# Editing a nanobody against Mini-ribonuclease 3

Target, Mini-ribonuclease 3 from Bacillota: MFFKDLHIKDIADIPVLSLAYIGDAVYDLYVREHLLAKGCFKPTDLHKMAVVYVNAKGQKQSLMKIMDILTEKELNCVQRGRNAKPRSKPKNADAADYSYATALEALVGYLYINKEYERLDYLLGIMLDI

Starting nanobody, numbered sequentially along the chain: QVQLQESGGGLVQAGGSLRLSCATSTHISGRKSMAWFRQAPGKEREFVAVLILIVDFTDYANSVKNRFTISRDNAKNTVYLQMNSLKPEDTAVYYCAARDLGKRAKDPSNVDNWGQGTQVTVSS

Predicted complex (target, then binder):
């Protein structure tokens, strides 16, 4: 990962929605790099393919692939993300899809902030079929 | 060491229903996953359903999806398998299973504790 010199104090105090905020960016970056590695170079194709993974339905499907291999600490993070109250819901969004998408983003952010890069790479590989 | 005891098996006509129970000797910890497996004569034990207690996540084998439901009652230290629309192919000994988190639930080698099993027979 790129920011080896950053140090975040009191990681346990970070709100779960802030973890999800970070995880959204990390997951999106990993998806785009994965698509480039598969030869998806054109920006319009990259965007179209990436949306399939990063929308709420795609994120829920990805989380379902790894749920049974998560540790207790990781499952606690998922539960916190699922229980987070949304500030607003899109009118057409499935509430369950949104909850699971937030949970995936919280998990990704949690692992990234805790510098669990090998674990994060392992789980992302499973979620993206690498 | 958690002790598991299944009950509720029996003979039932195709299209019928049964509810299996798995009583545990201690409180069902949020740090465990609970599962049902089954074994037909001459076959390997196969995954049926899993419940991950921390997140109330459930998953099912494709052959039983939408017909079977895993659930729990923490006050009774019991995990259930509600089995609807039963088919002769569902005939097997059903096993309750417990394991620590972090390993594939569908793999029987990851089970720490097995119950004794309860026979389910579905007749045509």

All structures and outcomes described here were computed predictions, not experimental measurements.

## Trial 1

The p.Ile54Leu, p.Arg99Gln, p.Leu101Phe form was predicted to perform far worse than the starting design, which served as the reference (the best design so far). Binder Ile54 and Leu101 had both rested against target Glu72 and Leu75, while binder Arg99 grazed target Asp68. The variant had no reliable placement, perhaps because the reshaped side chains fitted that helix poorly.

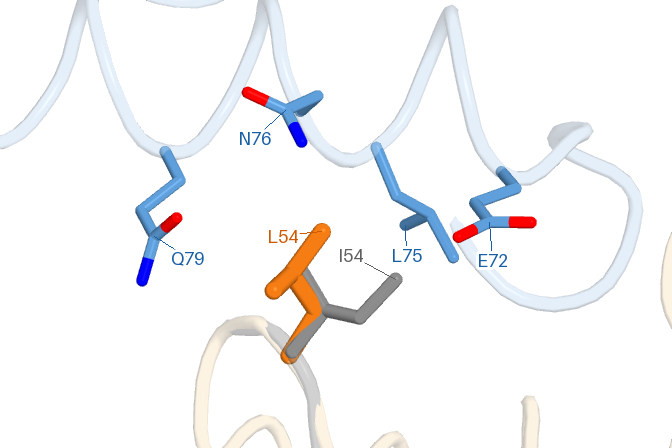
Edit p.Ile54Leu beside target Glu72, Leu75 and Gln79, with the old side chain gray, the new one orange and target residues blue. Dashes in these pictures mark polar contacts in a single prediction; the discussion ignores those that don't recur across predictions.

## Trial 2

Relative to the reference, p.Arg31His, p.Phe57Ile and p.Arg99Asn made a far poorer predicted binder, with no convincing complex. Binder Arg31 had touched target Glu72, and binder Phe57 had lain against target Met64 and Met67. Methionines pair well with aromatic rings, so losing the ring may have contributed.

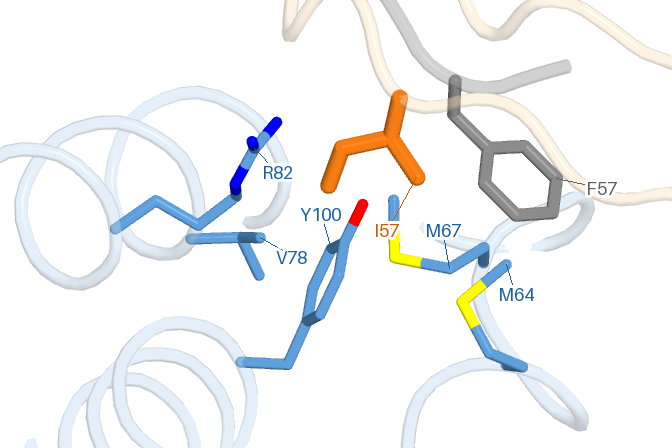
Edit p.Phe57Ile near target Met64 and Met67.

## Trial 3

Carrying p.Ile54Leu, p.Phe57Ser and p.Lys103Arg, the binder was expected to attach far less firmly than the reference. Its position became uncertain. Binder Lys103 had only brushed target Asp68 and Ile69, so likelier causes were the altered branching at 54 or a small, polar serine facing the target's methionines.

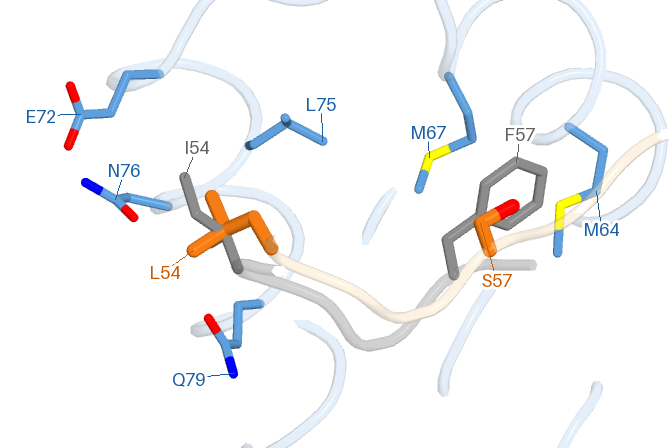
Edits p.Ile54Leu and p.Phe57Ser with target Met64, Met67, Glu72 and Leu75.

## Trial 4

For p.Ile52Asn, p.Phe57Tyr and p.Gly102Pro, the predicted effect on binding was strongly unfavorable. No dependable complex emerged. Binder Ile52 had contacted target Met67, Asp68 and Leu75, a largely greasy patch ill suited to asparagine. Binder Gly102 had shared a backbone hydrogen bond with target Leu70, which proline, rigid and lacking an amide hydrogen, could have disrupted.

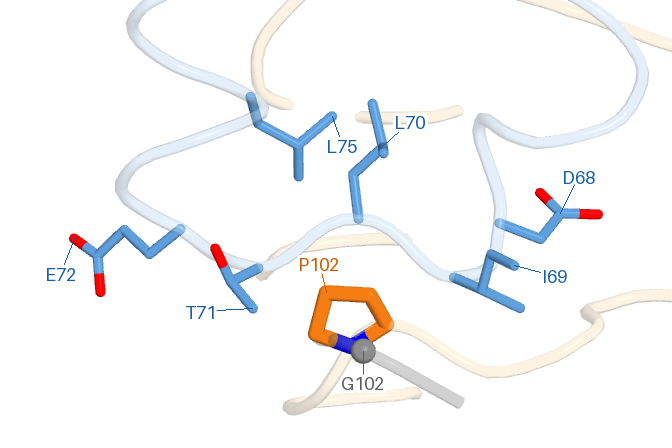
Edit p.Gly102Pro beside target Ile69, Leu70 and Thr71.

## Trial 5

Against the target, the p.Arg31Ala, p.Ile54Pro, p.Gly102Gln form was computed to perform far worse than the reference. It could not be placed with confidence. The binder backbone at 54 and 102 had hydrogen-bonded to target Gln79 and Leu70, respectively, and introducing proline while removing glycine plausibly distorted both loops.

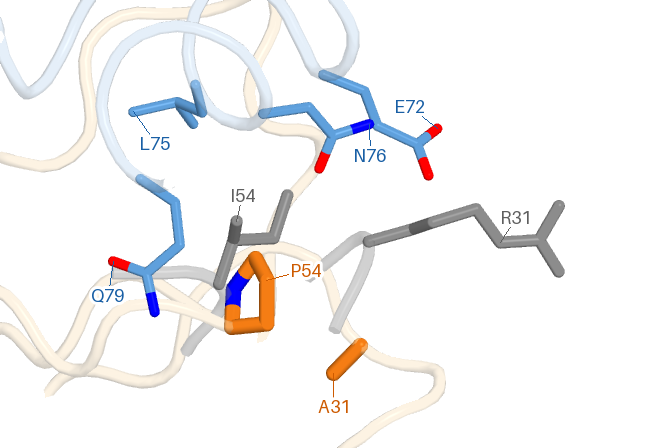
Edits p.Ile54Pro and p.Arg31Ala, overlaid on the reference pose, near target Glu72, Leu75 and Gln79.

## Trial 6

Compared with the reference, p.Arg31Tyr, p.Ile54Asn and p.Phe57Trp gave a much poorer predicted binder, without a settled binding mode. Asparagine removed hydrophobic surface that had met target Leu75, and tryptophan may have been too bulky beside the target's methionines.

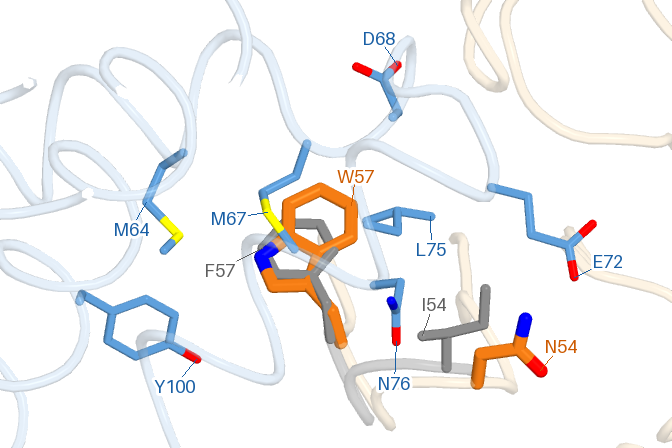
Edits p.Phe57Trp and p.Ile54Asn with target Met64, Met67, Glu72 and Leu75.

## Trial 7

With p.Arg31Asp and p.Leu101Val, the binder was predicted to attach more firmly, and both edits entered the reference. Binder Val101 kept leucine's contacts with target Glu72 and Leu75, suggesting that a smaller hydrophobic group sufficed. Binder Asp31 still touched target Glu72 but brought two negative charges together, normally a penalty. The contacts therefore did not explain the gain.

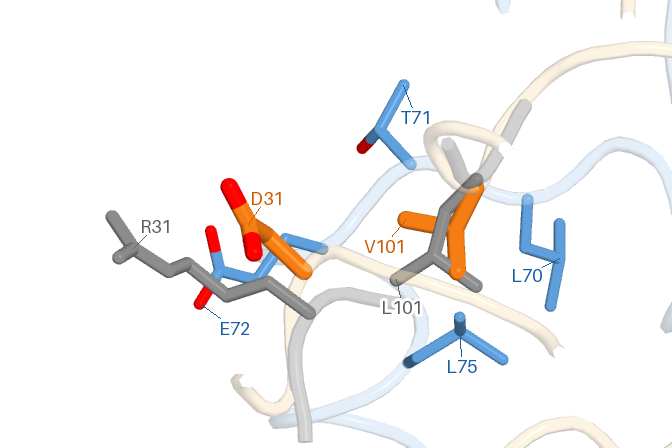
Edits p.Leu101Val and p.Arg31Asp near target Glu72 and Leu75.

## Trial 8

The combination of p.Asp31Ser, p.Gly102Tyr and p.Ala105Leu was highly unfavorable for modelled binding. Binder Gly102 and Ala105 had made backbone hydrogen bonds to target Leu70 and Asp68, respectively. Large side chains may have prevented that close approach, though no trustworthy structure was available to confirm it.

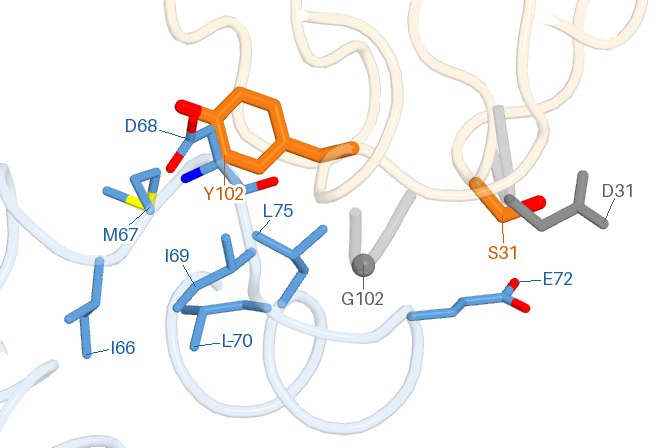
Edits p.Gly102Tyr and p.Asp31Ser, superimposed on the reference pose, with target Asp68, Leu70 and Glu72.

## Trial 9

The p.Ile54Met, p.Asp100Arg, p.Ala105Ser form was predicted to perform better than the reference and replaced it. Binder Ile54 had touched target Glu72 and Leu75, whereas the longer, flexible methionine lay along Leu75, Asn76 and Gln79, with a backbone hydrogen bond to Gln79. Binder Ser105 kept the backbone bond to target Asp68 and added one through its hydroxyl.

Either change could have helped. Binder position 100 made no persistent contact before or after, and the gain came despite binder Arg104 losing its salt bridge to target Asp68.

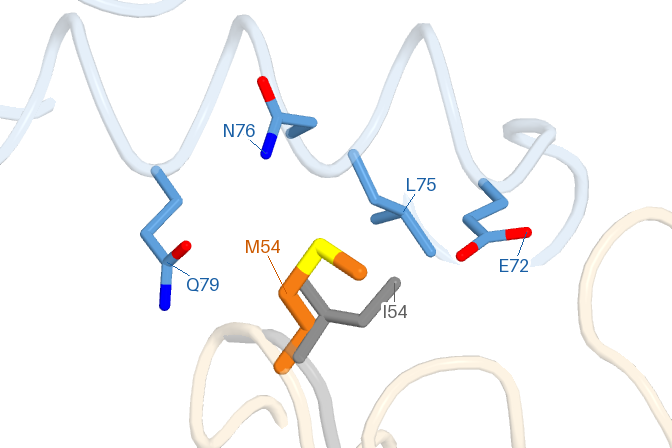
Edit p.Ile54Met alongside target Glu72, Leu75, Asn76 and Gln79.

## Trial 10

Relative to the reference, p.Ile52Val, p.Val101Asp and p.Lys106Arg produced a far poorer predicted binder that lacked a clear placement. Aspartate put a charge where binder Val101 had met target Leu75 and the acidic Glu72, a probable mismatch. Shortening binder Ile52 may also have loosened packing against target Met67 and Leu75.

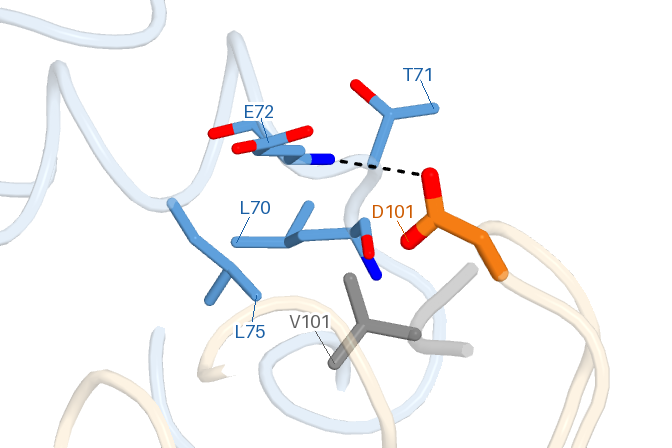
Edit p.Val101Asp near target Glu72 and Leu75.

## Trial 11

Carrying p.Asp31Arg, p.Arg100Asp and p.Gly102Asn, the binder was expected to hold on much less firmly. No credible complex resulted. The first two edits restored starting residues that had been compatible with this site, casting suspicion on the loss of binder Gly102 beside target Leu70, although that edit was not isolated.

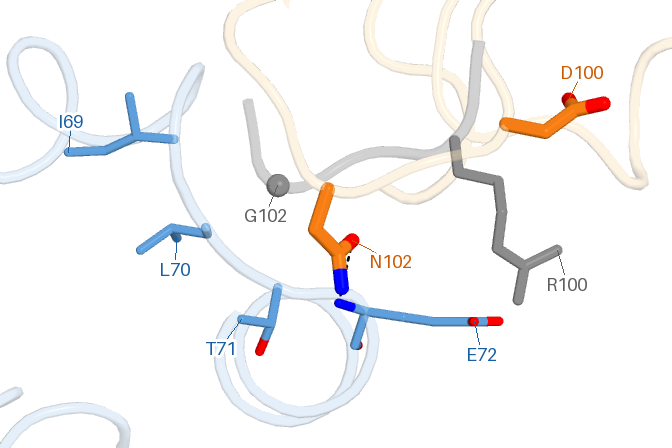
Edits p.Gly102Asn and p.Arg100Asp with target Ile69, Leu70, Thr71 and Glu72.

## Trial 12

For p.Met54Ile, p.Arg104Gly and p.Ser105Thr, the computed effect on binding was strongly unfavorable. Binder Gly104 only skimmed target Ile69, where arginine had packed. Yet binder Ile54 still touched target Leu75 and Asn76, binder Thr105 hydrogen-bonded to target Asp68, and binder Val55 gained contact with target Val78. Reduced packing at 104 and the lost backbone bond at 105 may have mattered, but hardly explained so large a drop.

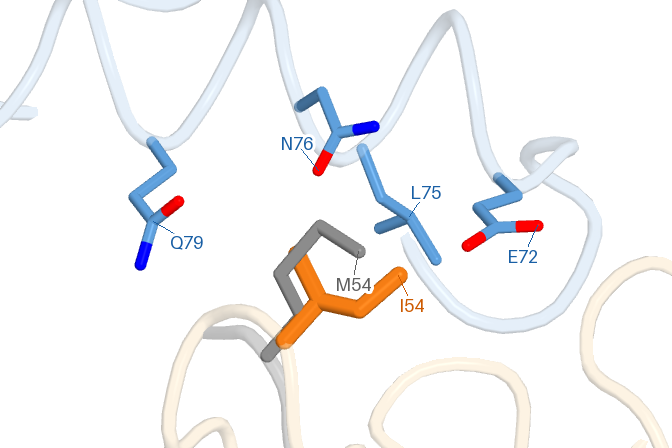
Edit p.Met54Ile beside target Glu72, Leu75, Asn76 and Gln79.

## Trial 13

Against the target, the p.Met54Ala, p.Val55Ala, p.Arg99Gly form was predicted to fare far worse than the reference. Its orientation was unresolved. Binder Met54 and Val55 had together covered target Met67, Leu75, Asn76 and Gln79, probably more than alanines could reach. Glycine also removed the side chain by which binder Arg99 formed a salt bridge with target Asp68 in this reference.

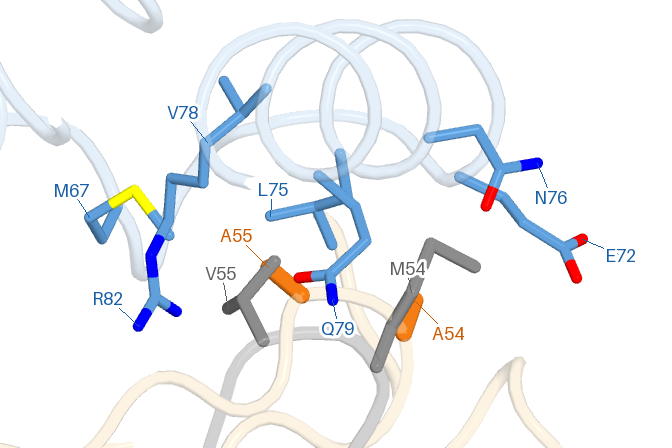
Edits p.Val55Ala and p.Met54Ala with target Met67, Leu75, Asn76 and Gln79.

## Trial 14

Compared with the reference, p.Val55Glu, p.Arg100Glu and p.Gly102Phe made a much poorer modelled binder, with no reliable placement. Binder Val55 had nestled against target Met67, Leu75 and Gln79, its backbone bonding to Arg82. Burying a carboxylate there was probably costly despite the nearby arginine, and phenylalanine may have crowded target Leu70.

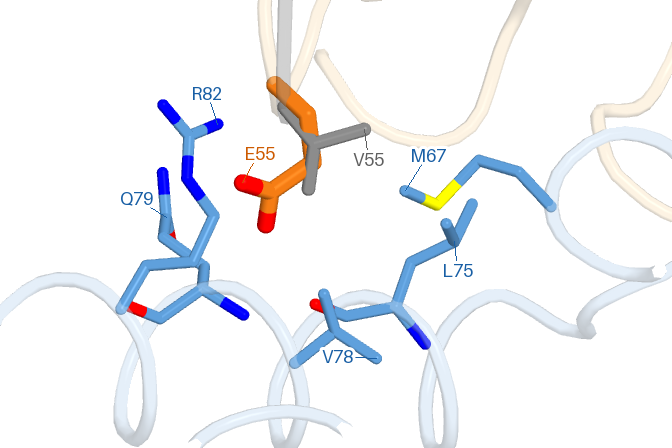
Edit p.Val55Glu, laid over the reference pose, near target Met67, Leu75, Gln79 and Arg82.

## Trial 15

With p.Gly30Asn, p.Arg99Lys and p.Arg104Pro, the binder was predicted to attach more firmly and became the reference. Binder Pro104 preserved the contact with target Ile69. Neither Asn30 nor Lys99 of the binder steadily touched the target, so the salt bridge from 99 to target Asp68 was gone. The contacts offered no clear reason for the gain, although proline may have stiffened CDR3 in a suitable shape.

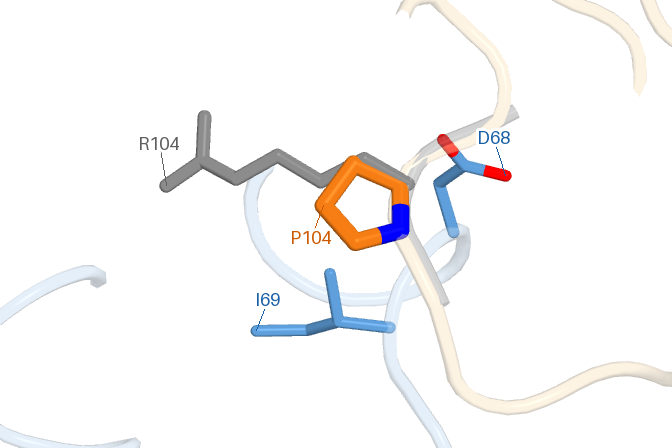
Edit p.Arg104Pro beside target Asp68 and Ile69.

## Trial 16

Together, p.Val50Asp and p.Ser105Asn were highly unfavorable for predicted binding. Binder Asn105 touched target Asp68 but made none of serine's hydrogen bonds. Binder Val50 had grazed that same residue, whereas Asp50 made no lasting contact. Binder Val55 also lost its contact with target Met67, suggesting a disturbance beyond the edited sites.

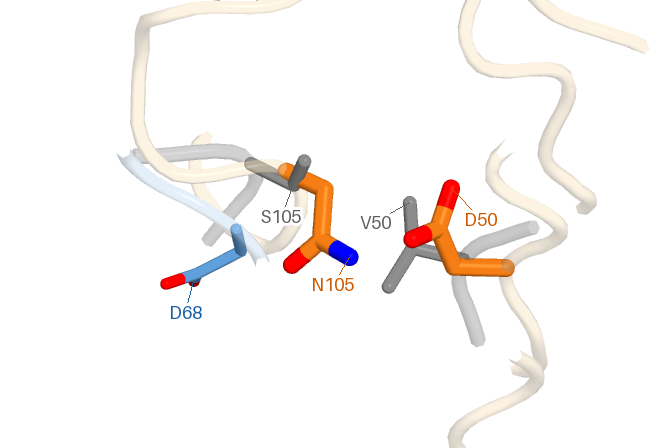
Edits p.Ser105Asn and p.Val50Asp with target Asp68.

## Trial 17

The p.Asp31Phe, p.Gly102Arg form was computed to perform far worse than the reference and could not be positioned reliably. Any relief of repulsion between binder Asp31 and target Glu72 was apparently outweighed, perhaps because replacing glycine disturbed the backbone bond to target Leu70.

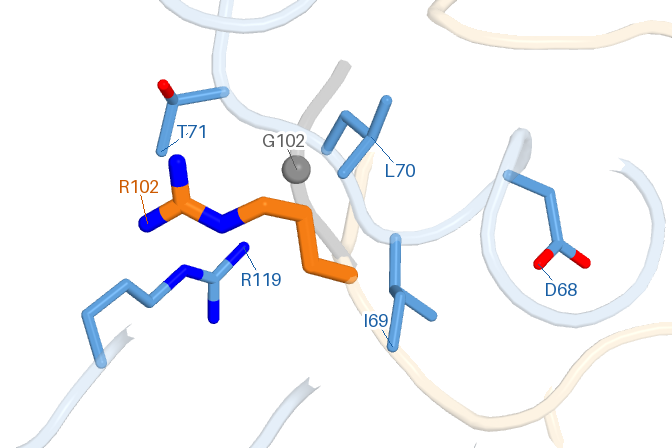
Edit p.Gly102Arg near target Asp68, Ile69, Leu70 and Arg119.

## Trial 18

Relative to the reference, p.Val50Gln, p.Val101Ile and p.Pro104Leu gave a far poorer predicted binder, with no well-defined complex. Binder Val101 had met target Glu72 and Leu75, and binder Pro104 had met target Ile69. Both replacements stayed hydrophobic, so extra bulk, a looser loop or the polar glutamine at 50 could have been responsible.

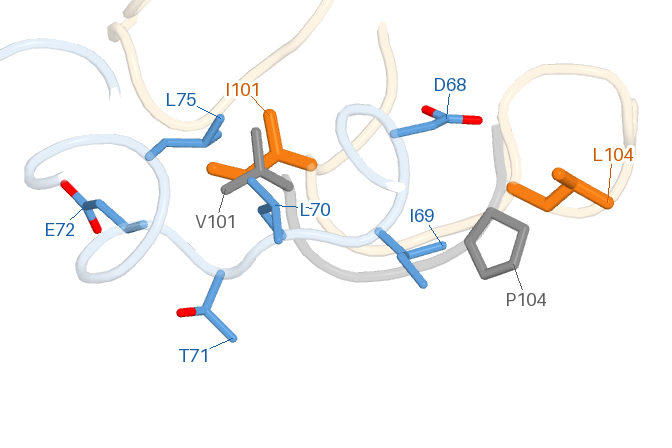
Edits p.Val101Ile and p.Pro104Leu with target Ile69, Glu72 and Leu75.

## The best design

The design from trial 15 was best overall, predicted to bind far better than the start, with moderate confidence in its interface. It carried p.Gly30Asn, p.Arg31Asp, p.Ile54Met, p.Arg99Lys, p.Asp100Arg, p.Leu101Val, p.Arg104Pro and p.Ala105Ser.

Final sequence: QVQLQESGGGLVQAGGSLRLSCATSTHISNDKSMAWFRQAPGKEREFVAVLILMVDFTDYANSVKNRFTISRDNAKNTVYLQMNSLKPEDTAVYYCAAKRVGKPSKDPSNVDNWGQGTQVTVSS

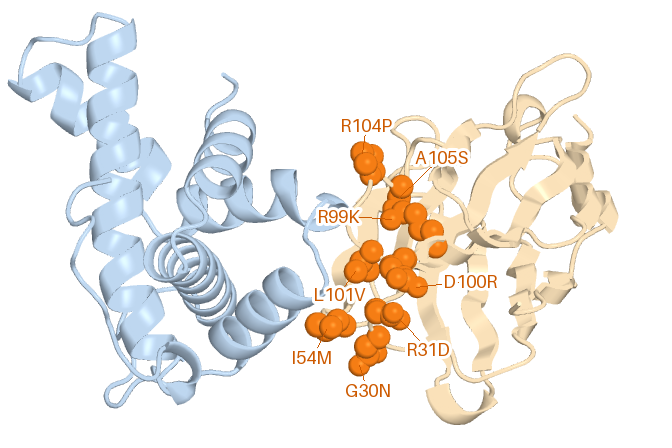
The final complex, with the target pale blue, the binder pale orange and side chains that differ from the start as orange spheres.

## What this target wants from a binder

The predictions favored a hydrophobic CDR2 against the target's helices: binder Ile52 and Val55 on target Met67 and Leu75, a flexible Met54 along target Leu75 and Asn76, and an aromatic Phe57 on target Met64 and Met67. In CDR3 they favored compact residues: binder Val101 against target Glu72 and Leu75, Gly102 bonding to the backbone of target Leu70, Pro104 on target Ile69, and Ser105 offering a hydroxyl to target Asp68.

They disfavored designs that replaced binder Gly102 or Phe57, put polar or charged groups at 52, 54, 55 or 101, or enlarged 105 beyond serine. Salt bridges to target Asp68 appeared dispensable. Because every trial combined edits, these preferences remained inferences, but packing and backbone fit seemed to matter more than charge pairing.